# Substitutions in a minibinder against O-acetyl-ADP-ribose deacetylase

The target is O-acetyl-ADP-ribose deacetylase: MERKINNTLITLIEGDITEIAADAIVNAANAALQLGAGVAGAIRRKGGSGIQDECDRIGGTYVGGAVITSGGNLKAKYVIHAVGPRMGEGDEDMKLESATINSLKLADEHKLKSIAFPAISTGIFGYPLPRCAKIMLGAAKKYLDGETSIQNVIFCLYGQSAYQEFKNALNDIF

The starting minibinder is: MVDWSRLSDKKILELSKLFMGLQDKYAEEKGIKPGTKEFYKFQNKLQEKFEEVVEPFTPEWTLEEFMEKFRKVLAR

Co-folded model of the target and the binder:
């Protein structure tokens, strides 16, 4: 499913984000940049140990922040590690928005043409999928309304229900 | 990876709260200080084992049944 905003294509797909051949894929990271389970676990397993080594040299970032590393052995050239909120910590919507926008900013700063996002902060972090979709797609629309060299923003959802929630939100927002 | 979207938002939040409570309890028992790199490494390992139980989880399981299976995974 696709929508266009200015010169950027927003694409929804269902699949494994670690198989996406975008310029960057986004990791659902923790503030210490320790690759764990979920998307981060798949990145660790498929991308190799060099990504964690780069994360260790960076040391960490704040909740709502993002950092960039190489993609290691992944199809993507880079990984952008976005730190989303855990439900219950406070200011979750703003932090999720910030993590999304900061990832897009990093992609532009590195002159990347494509970036793929997972549903940040869902699963064990507890963020509800409909709310996640609304915040992330809203943030992407806000950022892409301005000047950008990004040509494709992909939302790669794991599972059909996640895809459907993002599809519903995309139709509501665009 | 676990397909969390097959679970209701209410169930996801319930499991998220359960995990957070367990990580805090077990970290305290082991003397692992919150906010440290050691804590995040502990959290990551615990989360992997917790998600092993979430993956086959069905709504018919009681919390007791979930915890019984999780304790078995921890004992390995």
């Amino acid at each position: 499913m696709e929508r266009k905003i200015n010169n950027t294509l927003i694409t929804l797909i269902e699949g494994d984000i670690t198989e996406i051949a975008a310029d960057a894929i986004v990791n659902a990271a923790n503030a210490a940049l320790q690759l764990g389970a979920g998307v981060a676990g798949a990145i660790r397993r498929k991308g190799g140990s060099g990504i964690q080594d780069e994360c260790d040299r960076i040391g960490g970032t704040y909740v709502g922040g993002a950092v960039i590393t190489s993609g290691g052995n992944l199809k993507a050239k880079y990984v952008i590690h976005a730190v989303g909120p855990r439900m219950g910590e406070g200011d979750e919507d703003m932090k999720l928005e910030s993590a999304t926008i900061n990832s897009l900013k990093l992609a532009d700063e590195h002159k990347l043409k494509s970036i793929a996002f997972p549903a940040i902060s869902t699963g064990i972090f507890g963020y509800p999928l409909p709310r996640c979709a609304k915040i992330m797609l809203g943030a992407a629309k806000k950022y892409l309304d301005g000047e950008t060299s990004i040509q494709n923003v992909i939302f790669c959802l794991y599972g059909q229900s996640a895809y459907q929630e993002f599809k519903n939100a995309l139709n509501d927002i665009f | 990876m676990v397909d969390w979207s097959r679970l209701s938002d209410k169930k996801i939040l319930e499991l998220s709260k359960l995990f957070m409570g367990l990580q805090d309890k077990y970290a305290e028992e082991k003397g692992i200080k919150p906010g440290t790199k050691e804590f995040y490494k502990f959290q990551n390992k615990l989360q992997e084992k917790f998600e092993e139980v979430v993956e086959p989880f069905t709504p018919e399981w009681t919390l007791e049944e979930f915890m019984e299976k999780f304790r078995k995974v921890l004992a390995r």

All structures and binding effects described here are computed predictions, not experimental observations.

## Trial 1: D9R

Binder D9, in helix 1, rests against target P128. Arginine reverses its charge and lengthens the side chain. The substitution is predicted to be damaging, and the starting design remains the template, the best design so far on which each trial builds. The variant cannot be placed reliably on the target, so no contacts show whether charge or size is responsible.

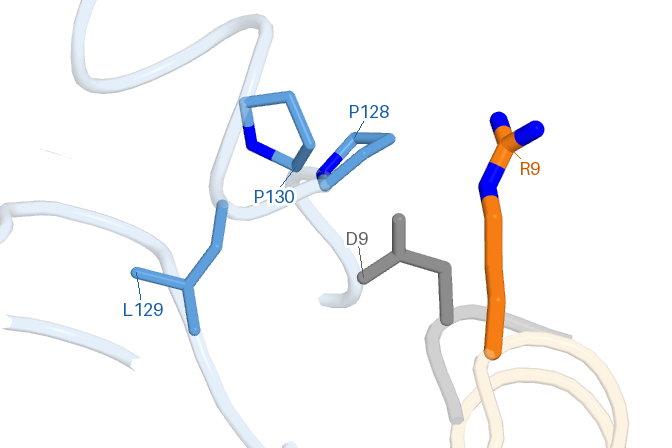
D9R near target P128, L129 and P130, with the old side chain in gray, the new one in orange and target residues in blue. Throughout, dashed lines are the polar contacts of just the one model drawn; the text follows the consensus of the predictions, so the two can differ.

## Trial 2: M1F

M1, in the binder's N-terminal loop, lies against target G38, V39 and Y158. Phenylalanine replaces its flexible chain with a ring. The variant ranks about level with the template and is not kept. F1 retains those neighbors and also reaches target D16 and A42. The patch seems to accept either hydrophobic residue, and touching more of it brings no evident gain.

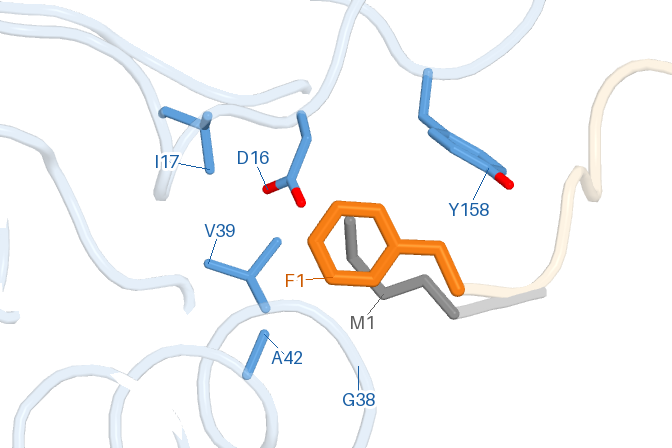
M1F with target D16, I17, G38, V39, A42 and Y158.

## Trial 3: D3M+W4L

In the same binder loop, D3 contacts target Y158, while W4 covers target G123 and I124. The substitutions remove a charge and shrink an aromatic side chain. Together they rank worse, leaving the template unchanged. No dependable bound structure emerges. Leucine may be a poor replacement for the broad face of tryptophan, but its effect cannot be separated from that of D3M.

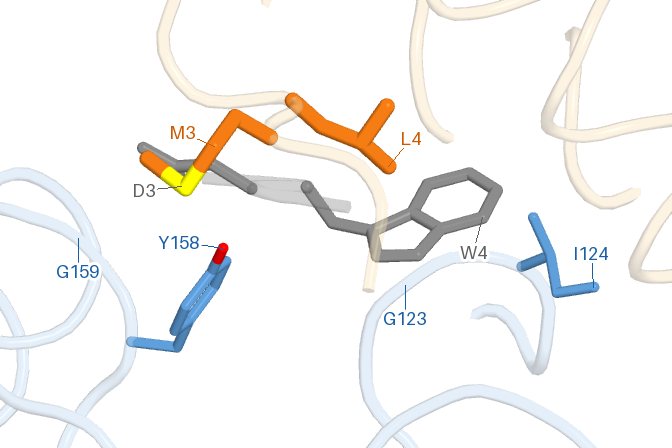
D3M+W4L beside target G123, I124, Y158 and G159.

## Trial 4: E51M

Binder E51, in helix 2, only grazes target A37, G38 and I124. Methionine offers similar length without the charge. The change is predicted to be severely damaging, so E51 stays. The variant's position on the target is uncertain, and the faint original contacts do not explain so large a loss.

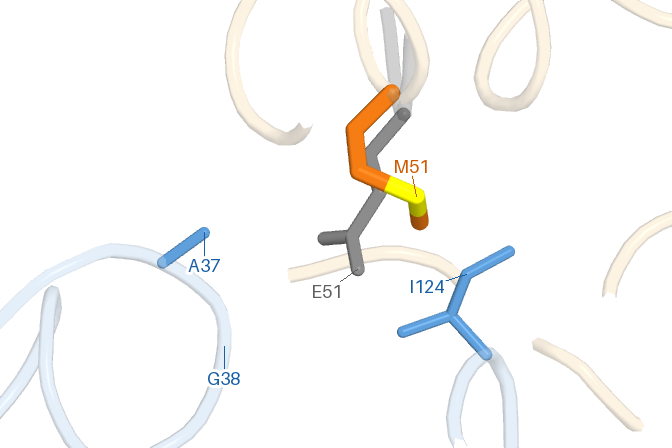
E51M near target A37, G38 and I124.

## Trial 5: I12V

I12, in binder helix 1, sits against target G123. Valine keeps the branched, hydrophobic character with one carbon fewer. This variant ranks far better and becomes the template. V12 still meets G123, so the gain involves no new partner at this position. Glycine has no side chain and allows a close approach to the target backbone, and the smaller valine may let the helix settle there more comfortably.

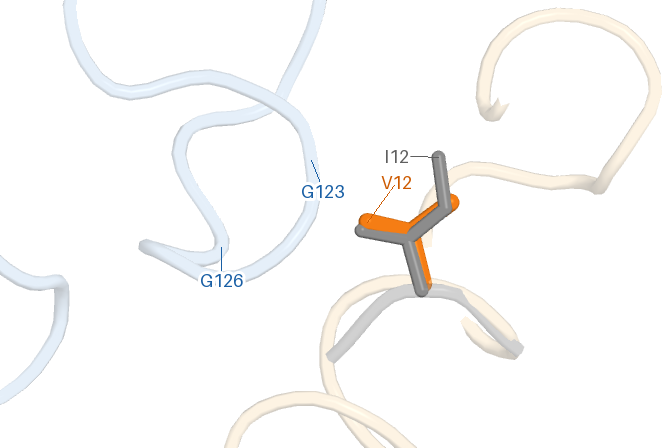
I12V facing target G123 and G126.

## Trial 6: M1F+Q23V

In this template, binder M1 touches target D16, G38, V39 and Y158, and its backbone hydrogen-bonds to Y158. Binder Q23, in helix 1, has no lasting contact with the target. Changing them to phenylalanine and valine is predicted to be advantageous, and both join V12 in the template.

F1 adds target A42 but lacks the backbone hydrogen bond, while V23 still has no regular partner. M1F alone makes little difference in trial 2, but that template has I12, and Q23V is not tested alone. The credit therefore belongs to the pair.

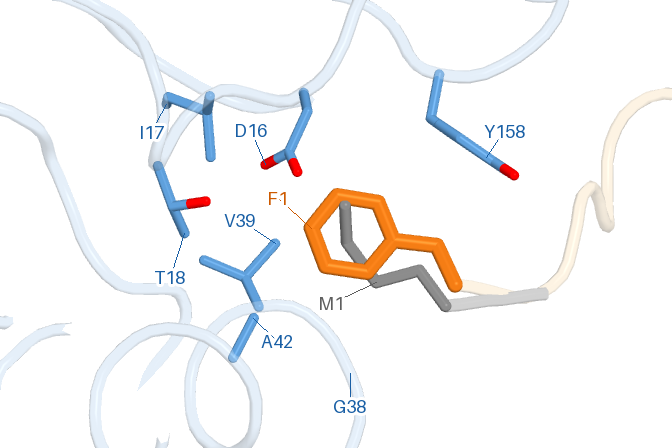
M1F among target D16, I17, T18, G38, V39, A42 and Y158.

## Trial 7: S5Y+V12Y

Binder loop residue S5 lies against target S161 and A162 and hydrogen-bonds to the A162 backbone. Binder V12 meets target G123. With tyrosine at both positions, the design ranks far worse and is set aside.

Y5 gives up the serine's partners for target T122 and L129. Y12 touches target G123 and G126 and hydrogen-bonds to the backbones of G123 and Y127. Elsewhere, target R86 trades its hydrogen bond with binder Q43 for one with the M20 backbone and a salt bridge with D24. Binder K41 reaches target Q34, and binder D9 leaves target P128. The bulky rings probably force a rearrangement that the new bonds do not repay.

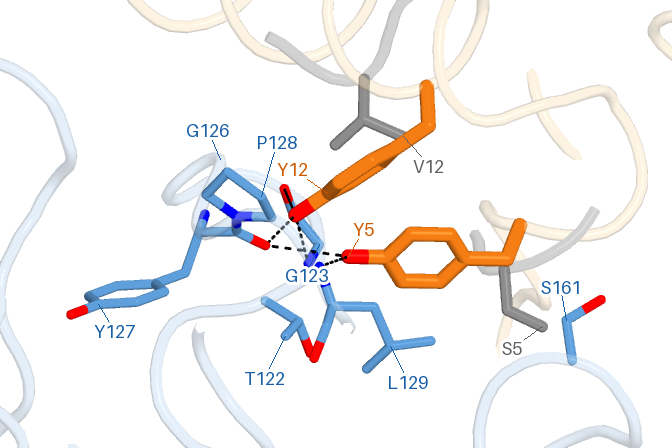
S5Y+V12Y with target T122, G123, G126, Y127, P128, L129 and S161.

## Trial 8: V12A+K37D

Binder V12 contacts target G123, and binder K37, in helix 2, lies along target Q34 and forms a salt bridge with target D56. Trimming the first to alanine and reversing the charge of the second is predicted to be very damaging, and neither change is kept. There is no trustworthy model of the complex. Repulsion between D37 and D56 is plausible, as is a gap left by alanine, but the trial cannot distinguish them.

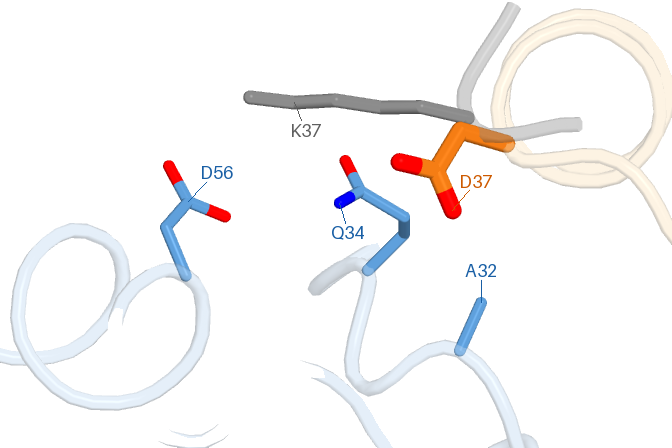
K37D near target A32, Q34 and D56.

## Trial 9: E28K

E28, in binder helix 1, makes no persistent contact with the target. Reversing its charge with lysine is predicted to be tolerated, with no clear gain, so the template keeps E28. K28 also finds no regular partner, which probably explains why either charge serves.

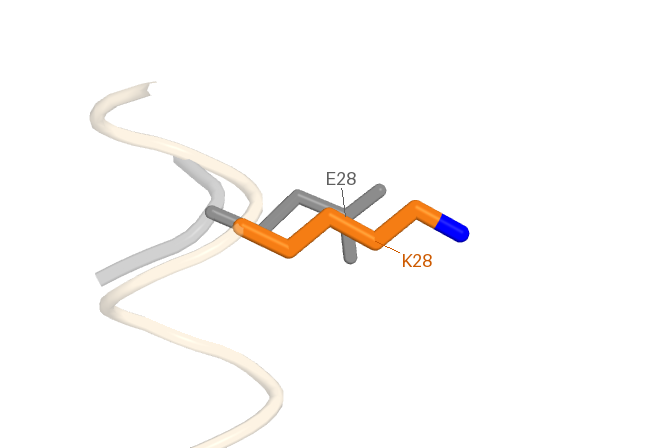
E28K, with no target residue close enough to be drawn.

## Trial 10: N44M

Binder N44, in helix 2, hydrogen-bonds to the backbone of target Q34 and rests on target G36. With methionine in its place, the design ranks far worse, and N44 is retained. M44 still touches G36, but the bond to Q34 disappears, as does the one between binder Q43 and target R86. This target loop likely needs a polar partner for its backbone, which an amide supplies and methionine does not.

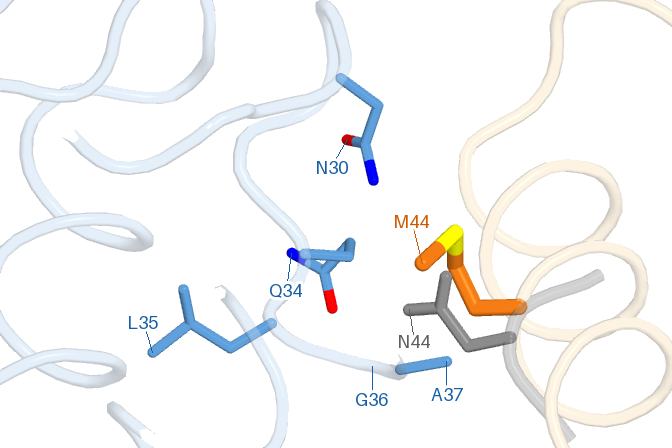
N44M alongside target N30, Q34, L35, G36 and A37.

## Trial 11: V2F

V2, in the binder's N-terminal loop, just brushes target Y158. Enlarging it to phenylalanine is predicted to be strongly damaging, and the template stands. F2 makes equally slight contact with Y158, while binder K41 gains contact with target Q34. These small differences do not account for the result.

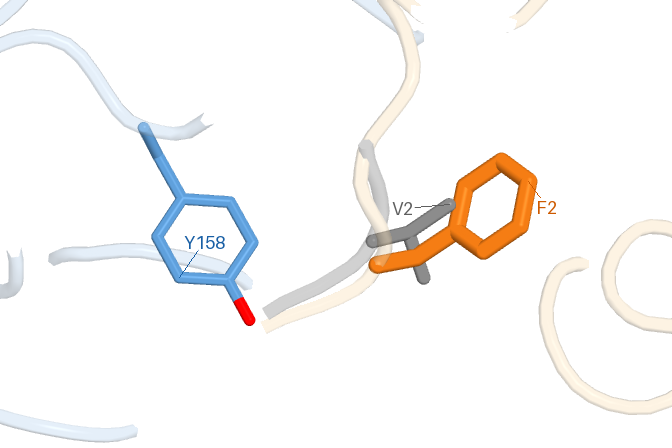
V2F next to target Y158.

## Trial 12: F19V

Binder F19, in helix 1, presses against target I124. Valine is also hydrophobic but much shorter. The variant ranks far worse and is dropped. V19 has no consistent contact with the target. Binder S16 and M20 now lie against I124, and target R86 gains a salt bridge with binder D24 while losing its hydrogen bond with binder Q43. Valine apparently lacks the reach to cover I124, and its neighbors do not make up the difference.

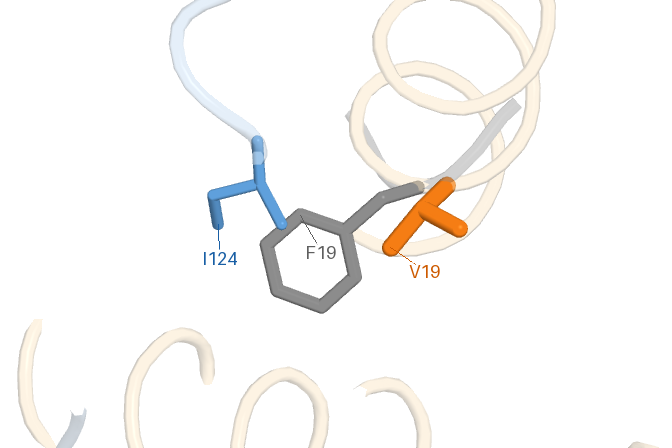
F19V opposite target I124.

## Trial 13: S16T

S16, in binder helix 1, hydrogen-bonds to the backbone of target I124. Threonine keeps the hydroxyl and adds a methyl group. The addition is predicted to be highly damaging, so serine stays. T16 touches target I124 and G126 without making the hydrogen bond, and binder V12 loses contact with target G123. The methyl probably crowds a tight spot, misaligning the hydroxyl and easing the helix away from the target loop.

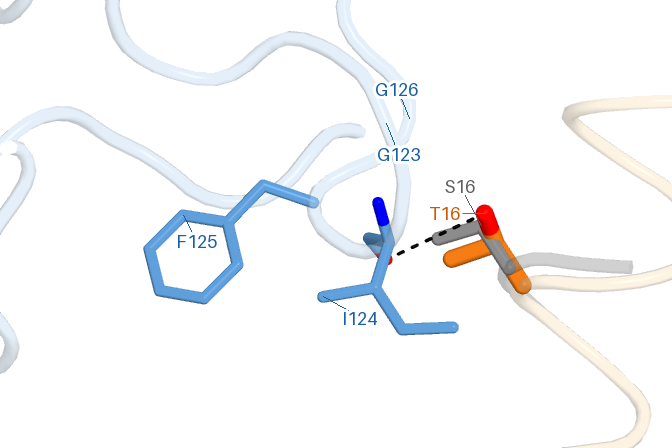
S16T with target G123, I124, F125 and G126.

## Trial 14: M20F

Binder M20, in helix 1, lies against target R86. Phenylalanine puts a flat, rigid ring there. The design ranks better, and F20 enters the template.

The ring keeps R86 and adds target F125, while binder L13 gains contact with target M87. Aromatic packing against F125 and the arginine side chain is a likely source of the gain. Binder Q43 loses its hydrogen bond to target R86, and binder E48 its salt bridge to target R44, suggesting that neither link is essential.

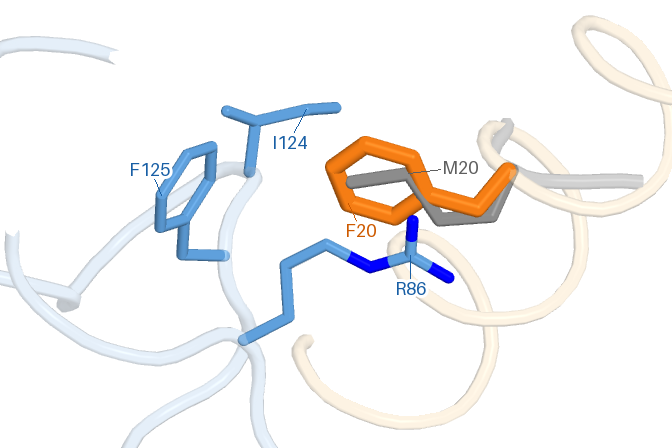
M20F beside target R86, I124 and F125.

## Trial 15: F20E

Binder F20 contacts target R86 and F125. Glutamate replaces the ring with a negative charge near the arginine. This ranks far worse, and the template keeps F20. E20 only skims target R86 and M87, forms no salt bridge and loses F125. With phenylalanine ahead of methionine and well ahead of glutamate, the site appears to reward nonpolar packing despite the nearby positive charge.

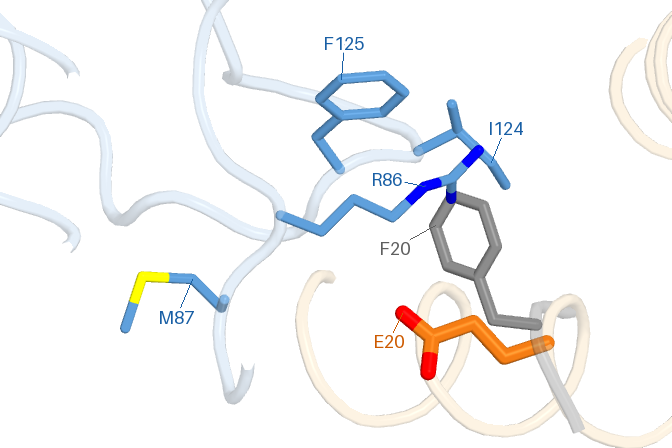
F20E near target R86, M87, I124 and F125.

## Trial 16: F19E

Here glutamate replaces binder F19, the helix 1 ring that covers target I124. The substitution is predicted to be severely damaging and is not carried forward. E19 still reaches I124, and binder E48 regains its salt bridge with target R44, but binder V12 parts from target G123. A carboxylate held against isoleucine probably sheds water without gaining a polar partner. Together with F19V, this suggests that the position needs both reach and hydrophobicity.

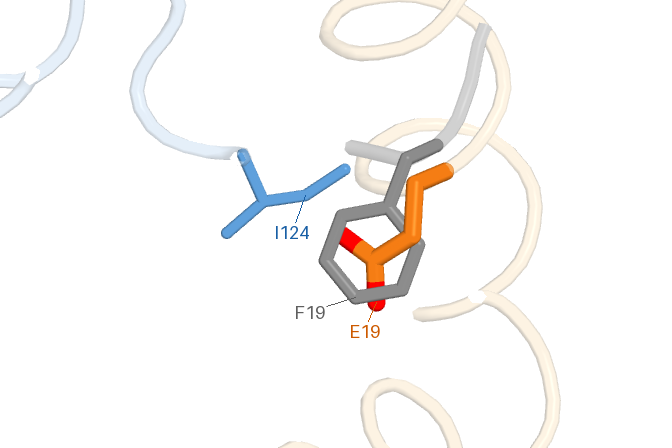
F19E facing target I124.

## Trial 17: S5K

Binder S5 sits against target S161 and A162, hydrogen-bonded to the A162 backbone. Lysine is much longer and positively charged. The variant ranks far worse, leaving S5 in place. K5 keeps only S161 and lacks the hydrogen bond. Binder D3 also loses target Y158, and binder V12 loses target G123. A small hydrogen-bonding residue may anchor this loop, a reading that also fits the tyrosine pair in trial 7.

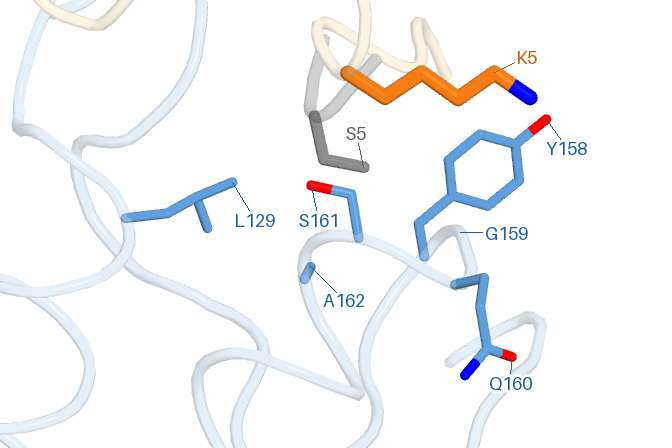
S5K with target L129, Y158, G159, Q160, S161 and A162.

## Trial 18: Y40F+F50Y

In binder helix 2, Y40 lies across target N30, A32 and Q34, and F50 meets target I124. One ring loses a hydroxyl and the other gains one. The pair is predicted to be tolerated, ranking about the same, and the template is unchanged. Both residues keep their partners. The rings likely matter more than the hydroxyls, although opposing effects could cancel.

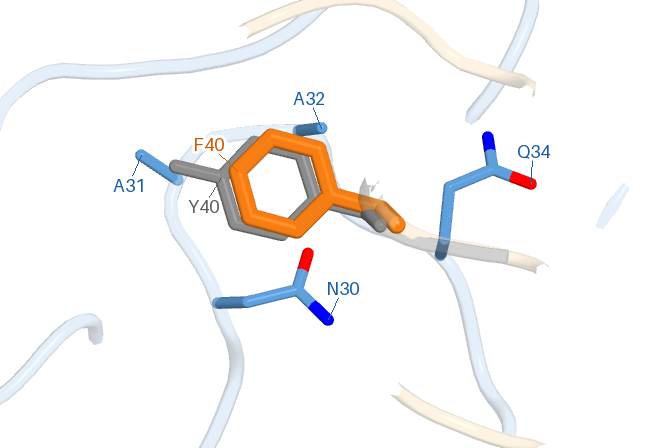
Y40F against target N30, A31, A32 and Q34.

## The resulting design

The best design carries M1F+I12V+M20F+Q23V. It ranks far better than the start, and its interface is predicted with confidence.

Its sequence is: FVDWSRLSDKKVLELSKLFFGLVDKYAEEKGIKPGTKEFYKFQNKLQEKFEEVVEPFTPEWTLEEFMEKFRKVLAR

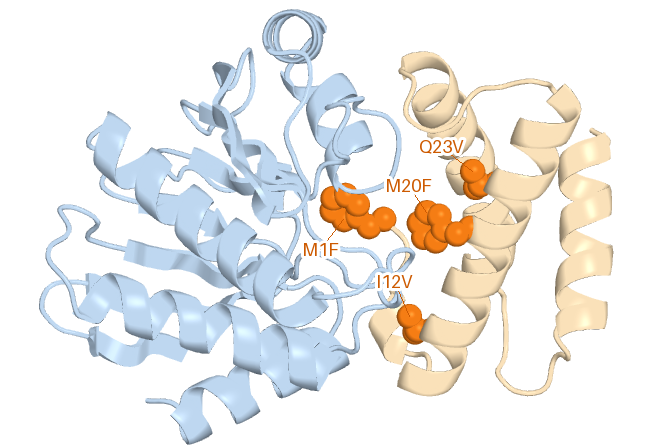
The whole final complex, with the target in pale blue, the binder in pale orange and side chains that differ from the start as orange spheres.

## What this target wants from a binder

The predictions favor a close fit around the target loop from G123 to G126. Binder residues facing its backbone do best when compact, with valine at 12 and a hydrogen-bonding serine at 16. Its hydrophobic side chains suit aromatic partners: binder W4, F19 and F50 gather around target I124, and binder F20 spans target F125 and nearby R86.

Beyond that loop, the models favor short polar side chains that bond to the target backbone, namely binder S5 to target A162 and binder N44 to target Q34. They also support keeping a large hydrophobic residue at binder position 1, an aromatic ring at 40, and K37 opposite target D56, though the evidence for the last two comes from paired substitutions. Binder F1 and V23 are favored together.

On the binder, the predictions argue against extra bulk at 2, 5, 12 and 16, a short side chain at 19, negative charge at 19 or 20, and loss of hydrogen bonding at 44. D3M+W4L, D9R and E51M are also disfavored. As V2 and E51 show, slight contact with the target does not mean a position is free to change.